# Fitting a nanobody to a Dinghuibacter T9SS sorting domain protein

A surface that mixes nonpolar and charged groups poses an awkward problem: a binder must cover the former without stripping water from the latter and leaving them unpaired. The site studied here, on a T9SS type A sorting domain-containing protein from Dinghuibacter, spread such a mixture over strands and adjoining loops.

Target sequence: MAPHRLYAQTSPLPNPDESEKVVKVYPVPAVTFVNFEFQKDYDKSNSLVIYNFIGKKVYETVSMPAKLTLNVSDYYRGLYIYQVRNKTGEIIDSGKFLVTK

Starting nanobody (VHH) sequence: QVQLQESGGGLVQAGDSLRLSCTTSGSTFRLIAVGWFRQAPGEEREFGASITSDGITDYADSVKGRFTISRDNAKNTVYLQMNSLKAEDTAVYYCAALVGLSSSSREFKTYWGQGTQVTVSS

Folding the sequences together gives this model.
Amino acid sequence: MAPHRLYAQTSPLPNPDESEKVVKVYPVPAVTFVNFEFQKDYDKSNSLVIYNFIGKKVYETVSMPAKLTLNVSDYYRGLYIYQVRNKTGEIIDSGKFLVTK
Amino acid sequence: QVQLQESGGGLVQAGDSLRLSCTTSGSTFRLIAVGWFRQAPGEEREFGASITSDGITDYADSVKGRFTISRDNAKNTVYLQMNSLKAEDTAVYYCAALVGLSSSSREFKTYWGQGTQVTVSS
Repeated sequence: MAPHRLYAQTSPLPNPDESEKVVKVYPVPAVTFVNFEFQKDYDKSNSLVIYNFIGKKVYETVSMPAKLTLNVSDYYRGLYIYQVRNKTGEIIDSGKFLVTK
Repeated sequence: QVQLQESGGGLVQAGDSLRLSCTTSGSTFRLIAVGWFRQAPGEEREFGASITSDGITDYADSVKGRFTISRDNAKNTVYLQMNSLKAEDTAVYYCAALVGLSSSSREFKTYWGQGTQVTVSS
């Protein structure tokens, strides 16, 4: 048993957020602003939802632009999860970003 | 489906150190991050520190430089080394794990431990 492969290499599937990105999220970490910029498959009916680490929804829009700039200066520092959904509610991208001060 | 168990809390004096442990069990699917949160009586639960599956750490300003989060992959355990403890660090400390539920749905969930008490007397 290789001691250094356990956590990441025992995962059954790769993280879809790392391999099938539809949006670019930057900067990471974010201090004042974070951008969500579509790289492909943009549709004006796409929605964005952001959750904090404890699972509380902290942002939602139902018609995001191709580049959304979000002010996070009032967000608590920590890890956040985003989900991009199409018009039928299907998640087409998700991932994480960090807010720091 | 994922279970978290904290340990290592106790009563110590200001200036002392403690090491908290958070052991995860019951899952081989995608762990995204583990974090430590704390809650003093009458307060909301607040972020302390986190570590992602790819090793990125973050700390609240109140603990930065004093606390260190780390991970032992062989033991499925995340540690919070707490040095130079202050009375203000008195709280129940909870670990939380952010877990991807399935590759097809791209959904996630946060699982919580039951907490361990840390009391710092002066």

All structures and effects described here were predicted by a model, not measured, and real binding may differ. A script chose the swaps, applying them to the best design so far, called the parent. Residues are numbered sequentially along each chain, not by an antibody scheme.

## 1. L98K

Once L98K was introduced into CDR3, the nanobody became a weaker binder in the prediction. Neither this design nor the starting one could be placed reliably on the target, so contacts could not explain the loss. Leucine was retained.

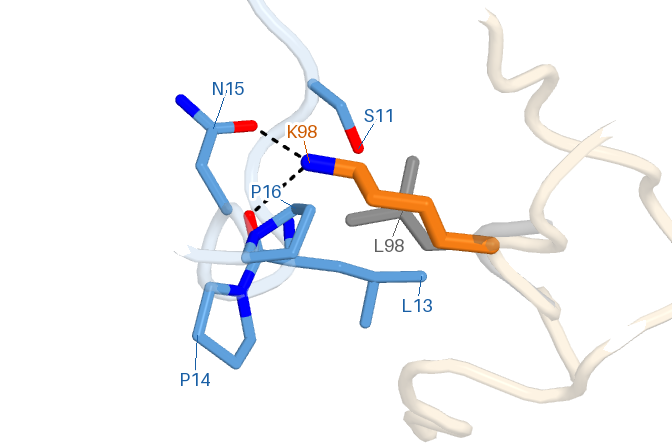
L98K near target S11 and L13 to P16, with the parent overlaid on the new pose; the old side chain is gray, the new one orange and target residues blue. The close-ups each come from a single predicted structure, whose polar contacts are dashed; only those that persist from model to model count as bonds in the text.

## 2. R30Q and G35N

With R30Q and G35N in CDR1, the complex was expected to form less readily. The binding geometry remained uncertain, and the loss could not be assigned to either swap. Both were discarded.

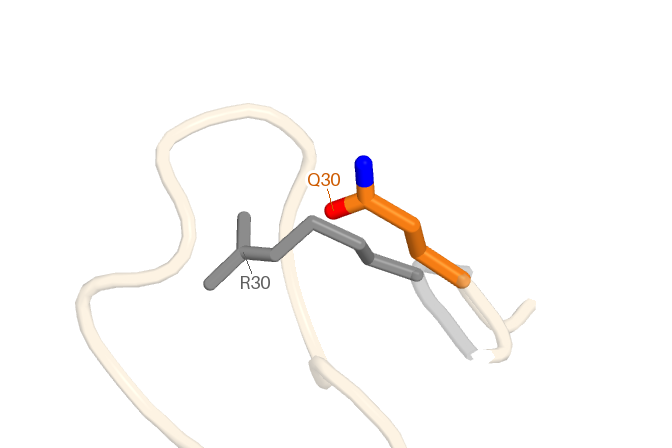
R30Q, with the parent overlaid on the new pose and no target residue close enough to draw.

## 3. D58E and R106K

When D58E in CDR2 and R106K in CDR3 entered the parent, predicted binding held steady. Each preserved its charge while altering side-chain shape, and no dependable pose emerged. Neither was kept.

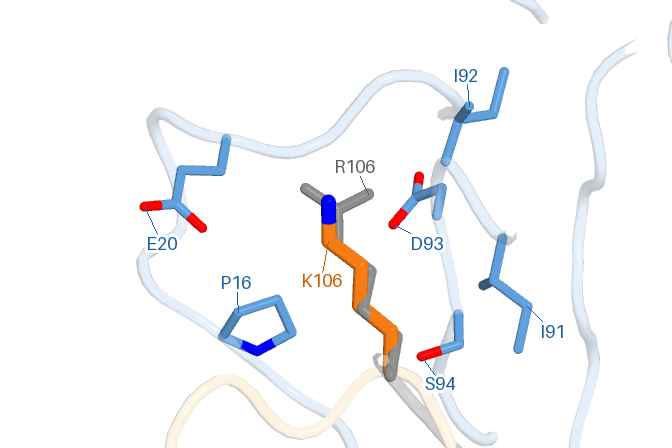
R106K with target P16, E20 and I91 to S94.

## 4. R106Y

Against the parent, R106Y likely tied on modelled binding. It exchanged a flexible cation in CDR3 for an aromatic ring, but the placement was too uncertain to assign contacts to either. The parent was unchanged.

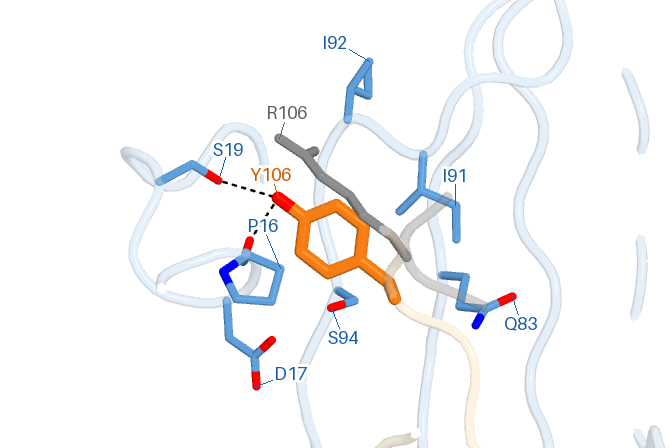
R106Y with target P16, S19, Q83, I91 and S94.

## 5. I56L

The model suggested that I56L did not affect recognition of the target. This CDR2 swap merely moved the branch point of a hydrophobic side chain. It left the pose unresolved and was dropped.

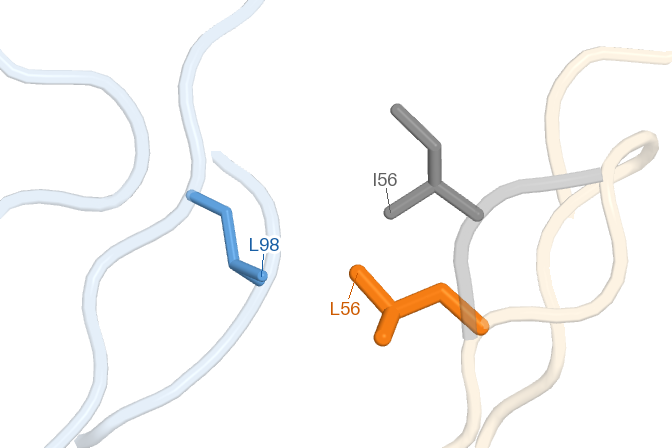
I56L beside target L98.

## 6. R30S and R106G

Once R30S and R106G were introduced, the nanobody was predicted to bind neither more tightly nor more weakly. Removing a long, positive side chain from both CDR1 and CDR3 produced no well-defined interface, and the parent stood.

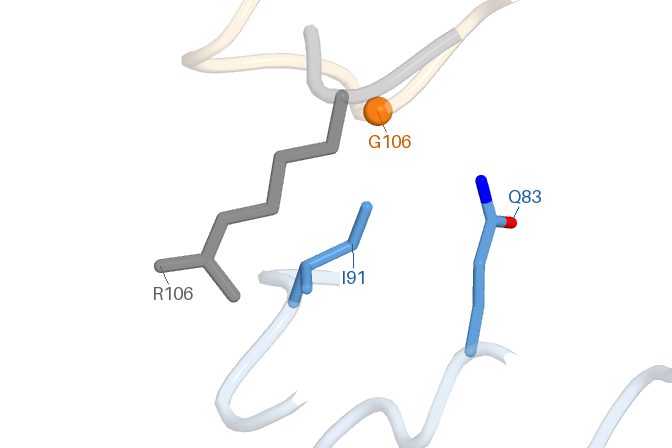
R106G near target Q83 and I91, with the parent overlaid on the new pose.

## 7. R30S

With R30S alone, the complex was expected to form about as readily as before. The small polar residue in CDR1 again gave no trustworthy geometry, and the starting sequence remained the parent.

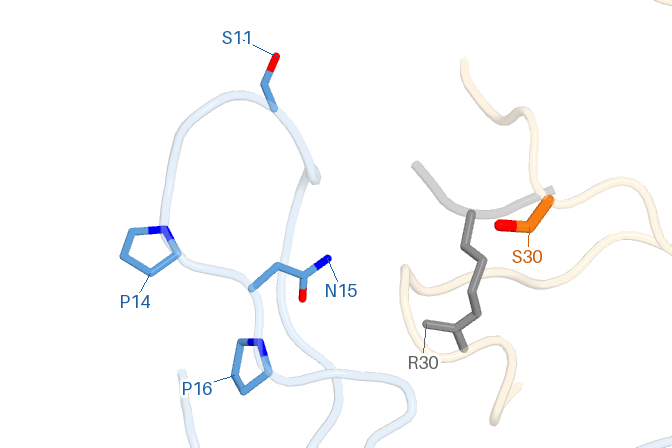
R30S with target S11, P14, N15 and P16.

## 8. G100Y

When G100Y entered CDR3, predicted binding improved. For the first time the nanobody took up a credible position, with the Y100 ring lying against target P16 and a hydrogen bond reaching target S94. Aromatic faces pair well with proline rings, and replacing glycine also restricts a loop, so either effect may have helped. This design became the parent.

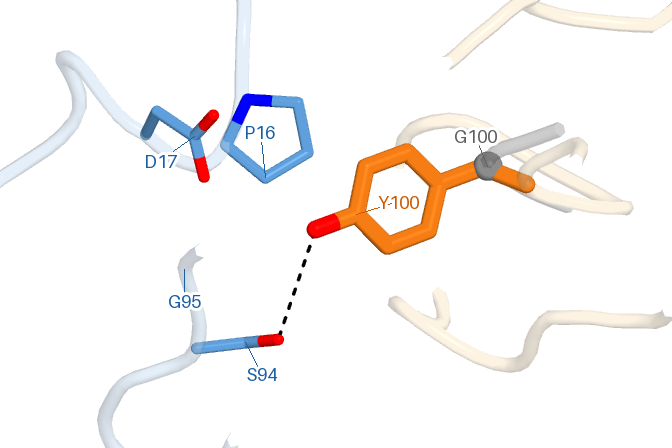
G100Y with target P16, D17, S94 and G95.

## 9. R30N

Against the new parent, R30N likely tied on computed binding. In CDR1, R30 had hydrogen-bonded to target N15 and rested against both N15 and P16, whereas asparagine made no lasting contact. The pose shifted and binder E107 met target I91, which may have offset the loss. The swap was not kept.

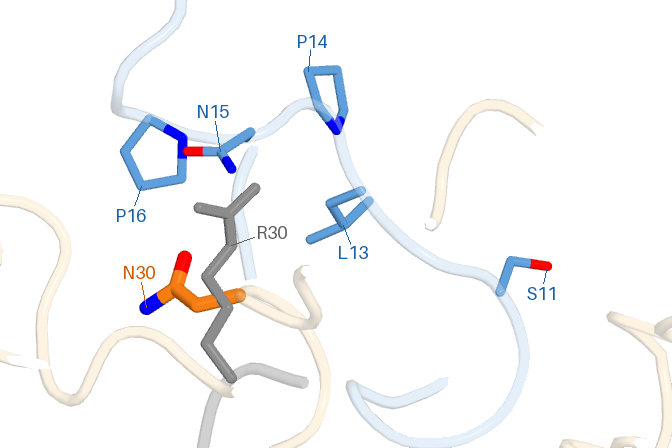
R30N with target S11 and L13 to P16.

## 10. S103W

The model suggested that S103W left recognition essentially unchanged. Serine and tryptophan at this CDR3 position both lay against target L13, although the pose moved. The much larger indole found no additional partner, and serine stayed.

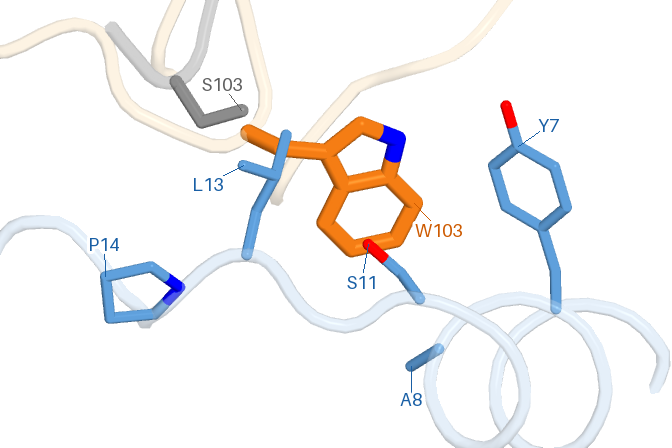
S103W with target Y7, A8, S11, L13 and P14.

## 11. T110M

Once T110M was introduced, the nanobody became a weaker predicted binder. In CDR3, T110 had hydrogen-bonded to the backbone of target F53 while touching target I54. With methionine, the model could no longer settle on a pose. Threonine offers a hydroxyl and a methyl group at short reach, a combination that probably suited this target loop better than a long nonpolar chain. It was retained.

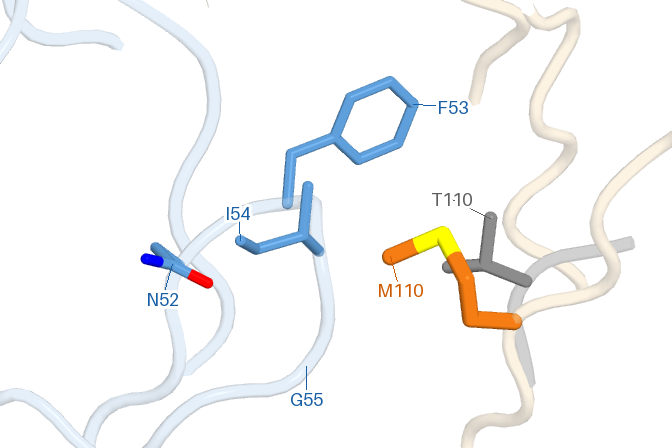
T110M with target N52, F53, I54 and G55.

## 12. R106Y

With R106Y added to the parent carrying Y100, the complex was expected to form far more readily. The arginine had contacted target P16, I91 and S94, with hydrogen bonds to target S19 and the I92 backbone. Tyrosine gave up those bonds and, in a shifted pose, lay across target L13, I91, D93 and S94. Its backbone kept a hydrogen bond to target Q83, while binder R30 drew away from target N15.

A broad ring seemingly fitted this junction of loop and strand better than a flexible cation. The same swap had been neutral in design 4, so its benefit appeared to depend on Y100, perhaps because that residue positioned CDR3. This design became the parent.

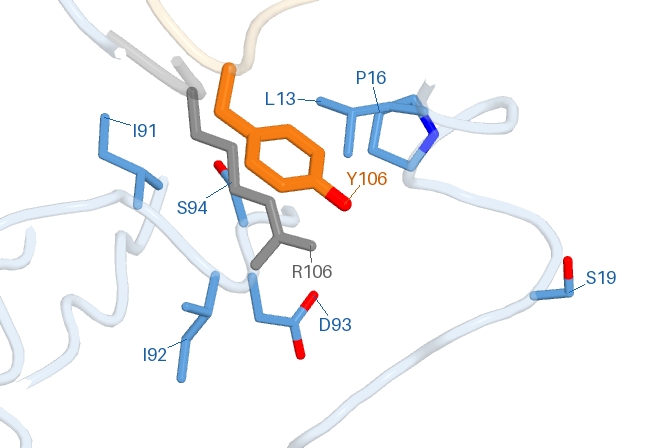
R106Y with target L13, P16, S19 and I91 to S94.

## 13. S103R

When S103R entered the parent, modelled binding held steady. Like serine, arginine only grazed target L13, suggesting that the new charge lay at the margin of the interface. Binder R30 regained its contact with target N15 without evident benefit, and the swap was dropped.

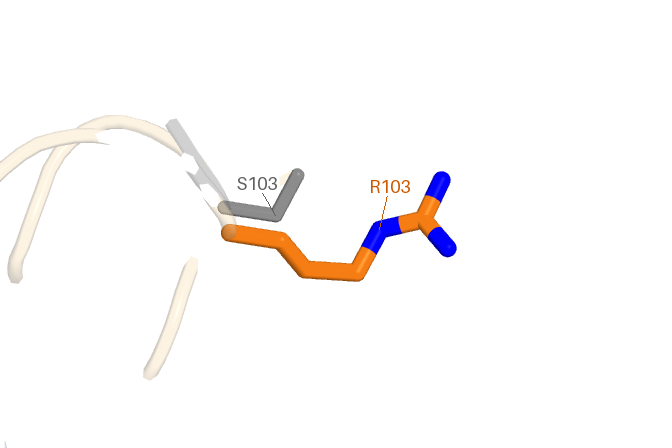
S103R, with no target residue close enough to draw.

## 14. D54Q

Against the parent, D54Q likely lost on predicted binding. Binder D54, in CDR2, had formed a salt bridge with target K96, while glutamine hydrogen-bonded to target D17 and K96. Neutral hydrogen bonds apparently did not make up for the charge pair, and aspartate stayed.

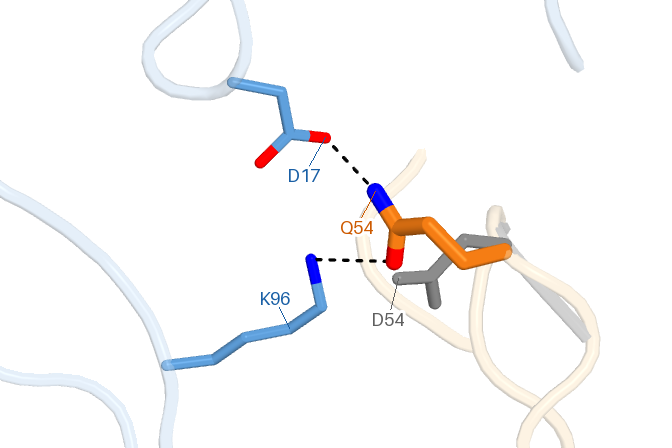
D54Q near target D17 and K96, with the parent overlaid on the new pose.

## 15. L98G

The model suggested that L98G greatly hindered recognition. Binder L98 had nestled against target F53 and I81, but glycine scarcely reached F53. The pose shifted, separating binder D58 from the target's own L98, binder Y106 from target L13, and binder F108 from target Y51. Removing the whole side chain may have both uncovered a nonpolar patch and loosened CDR3. The design was discarded.

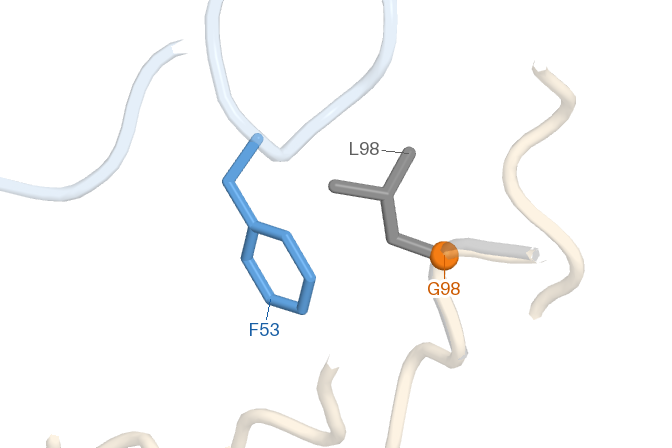
L98G near target F53, with the parent overlaid on the new pose.

## 16. R30V and S103V

Once R30V and S103V were introduced, computed binding was neither tighter nor weaker. Both positions had only skimmed the target's N-terminal loop. Now V30 pressed on target L13 and N15, and V103 on target P14 and P16. However, the pose moved and binder Y106 lost target L13, so the valines may simply have traded one contact for another. Neither was kept.

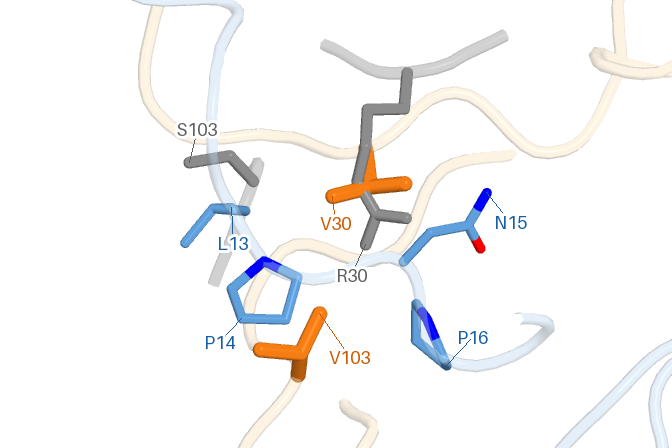
R30V and S103V with target L13 to P16.

## 17. Y100H

With Y100H, the complex was expected to form far less readily. Tyrosine had lain against target P16 and S94 and hydrogen-bonded to the latter. Histidine held no persistent contact, and binder Y106 also lost target L13. The smaller, more polar ring probably lacked the reach and surface needed here, so tyrosine was retained.

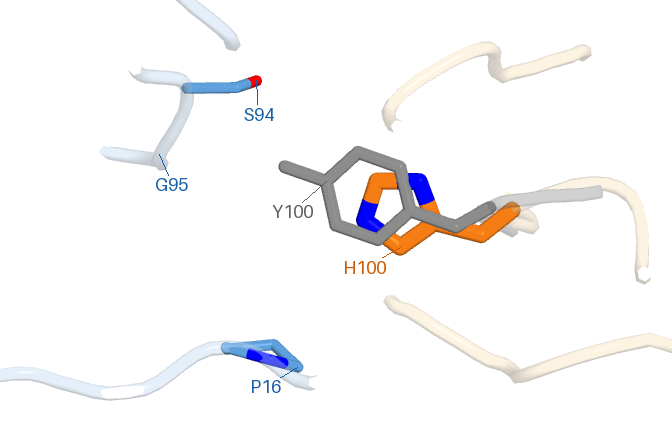
Y100H with target P16, S94 and G95.

## 18. L98A and S104T

When L98A and S104T entered CDR3, predicted binding improved. Alanine kept the contact with target F53 but gave up target I81. T104, like the serine before it, only brushed target S11, T10 and L13, now reaching P12 as lightly. Binder F108 exchanged target Q83 for G55.

Set beside the glycine result, this suggested that a methyl group at binder position 98 was enough to hold target F53. Neither swap was tested alone, however, so the gain belonged to the pair. Both were carried forward.

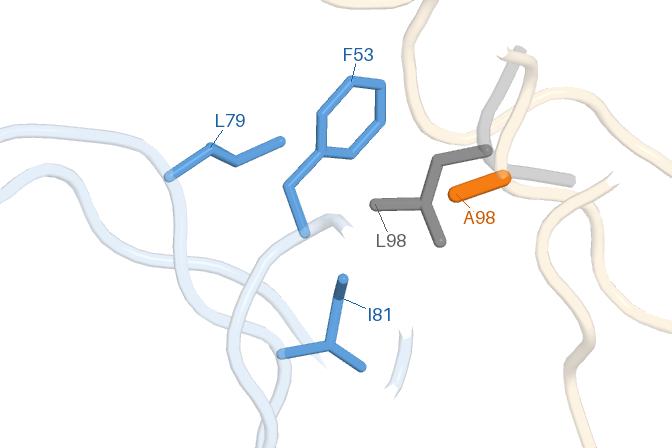
L98A with target F53, L79 and I81.

## 19. D58Q and A98S

Against that parent, D58Q with A98S likely lost on modelled binding. In CDR2, D58 had formed a salt bridge with target R77 and touched target L98. Glutamine instead met target G78 and hydrogen-bonded to the target V99 backbone. Binder S98 stayed against target F53 and added a hydrogen bond to its backbone.

Elsewhere, binder I56 gained target L98, but binder T52 left target L79 and the bridge from binder D54 to target K96 broke. Losing these charge pairs plausibly outweighed the new hydrogen bonds, although the swaps could not be judged separately. Both were discarded.

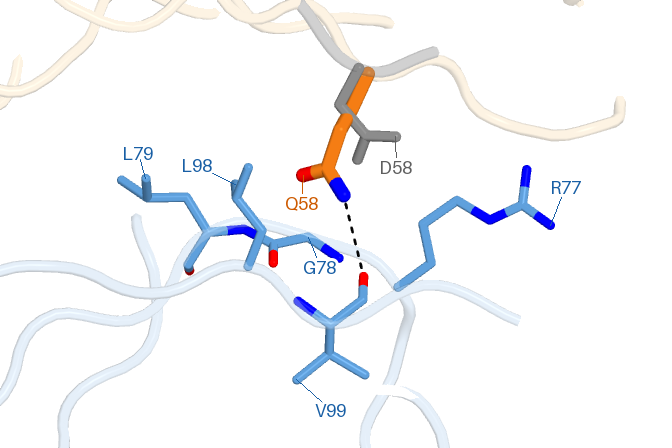
D58Q with target R77, G78, L79, L98 and V99.

## The resulting design and what the target favored

The best design overall was design 18, which carried L98A, G100Y, S104T and R106Y. It was predicted to bind far better than the starting nanobody, with moderate confidence in the modelled interface.

Final sequence: QVQLQESGGGLVQAGDSLRLSCTTSGSTFRLIAVGWFRQAPGEEREFGASITSDGITDYADSVKGRFTISRDNAKNTVYLQMNSLKAEDTAVYYCAAAVYLSSTSYEFKTYWGQGTQVTVSS

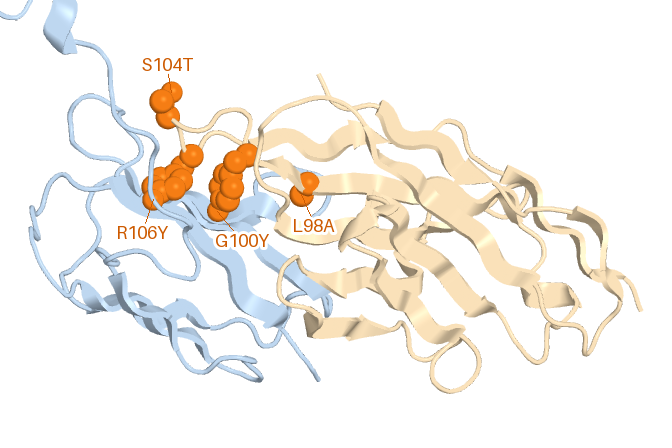
The whole final complex, with the target pale blue, the binder pale orange and side chains that differ from the start as orange spheres.

The predictions favored an aromatic CDR3 above all: tyrosine at binder position 100 against target P16 and S94 and, with that in place, tyrosine at 106 across target L13 and I91 to S94. The hydrophobic target loop at F53 and I54 was covered by binder A33, F37, A98, T110 and W112, with binder F108 nearby on target Y51, G55 and I81. Here the model favored threonine at 110, able to bond to the target backbone, and a nonpolar side chain at 98, where alanine did best in combination with T104.

Acidic binder residues answered the target's positive charges, with D54 paired to target K96, D58 and D61 to target R77, and E107 to target R85. Of these, only D54 was tested alone. Binder positions 30 and 103 accepted quite different side chains with little predicted effect. The changes the predictions argued against were histidine at 100, methionine at 110, glycine or lysine at 98, and neutral replacements for the CDR2 aspartates.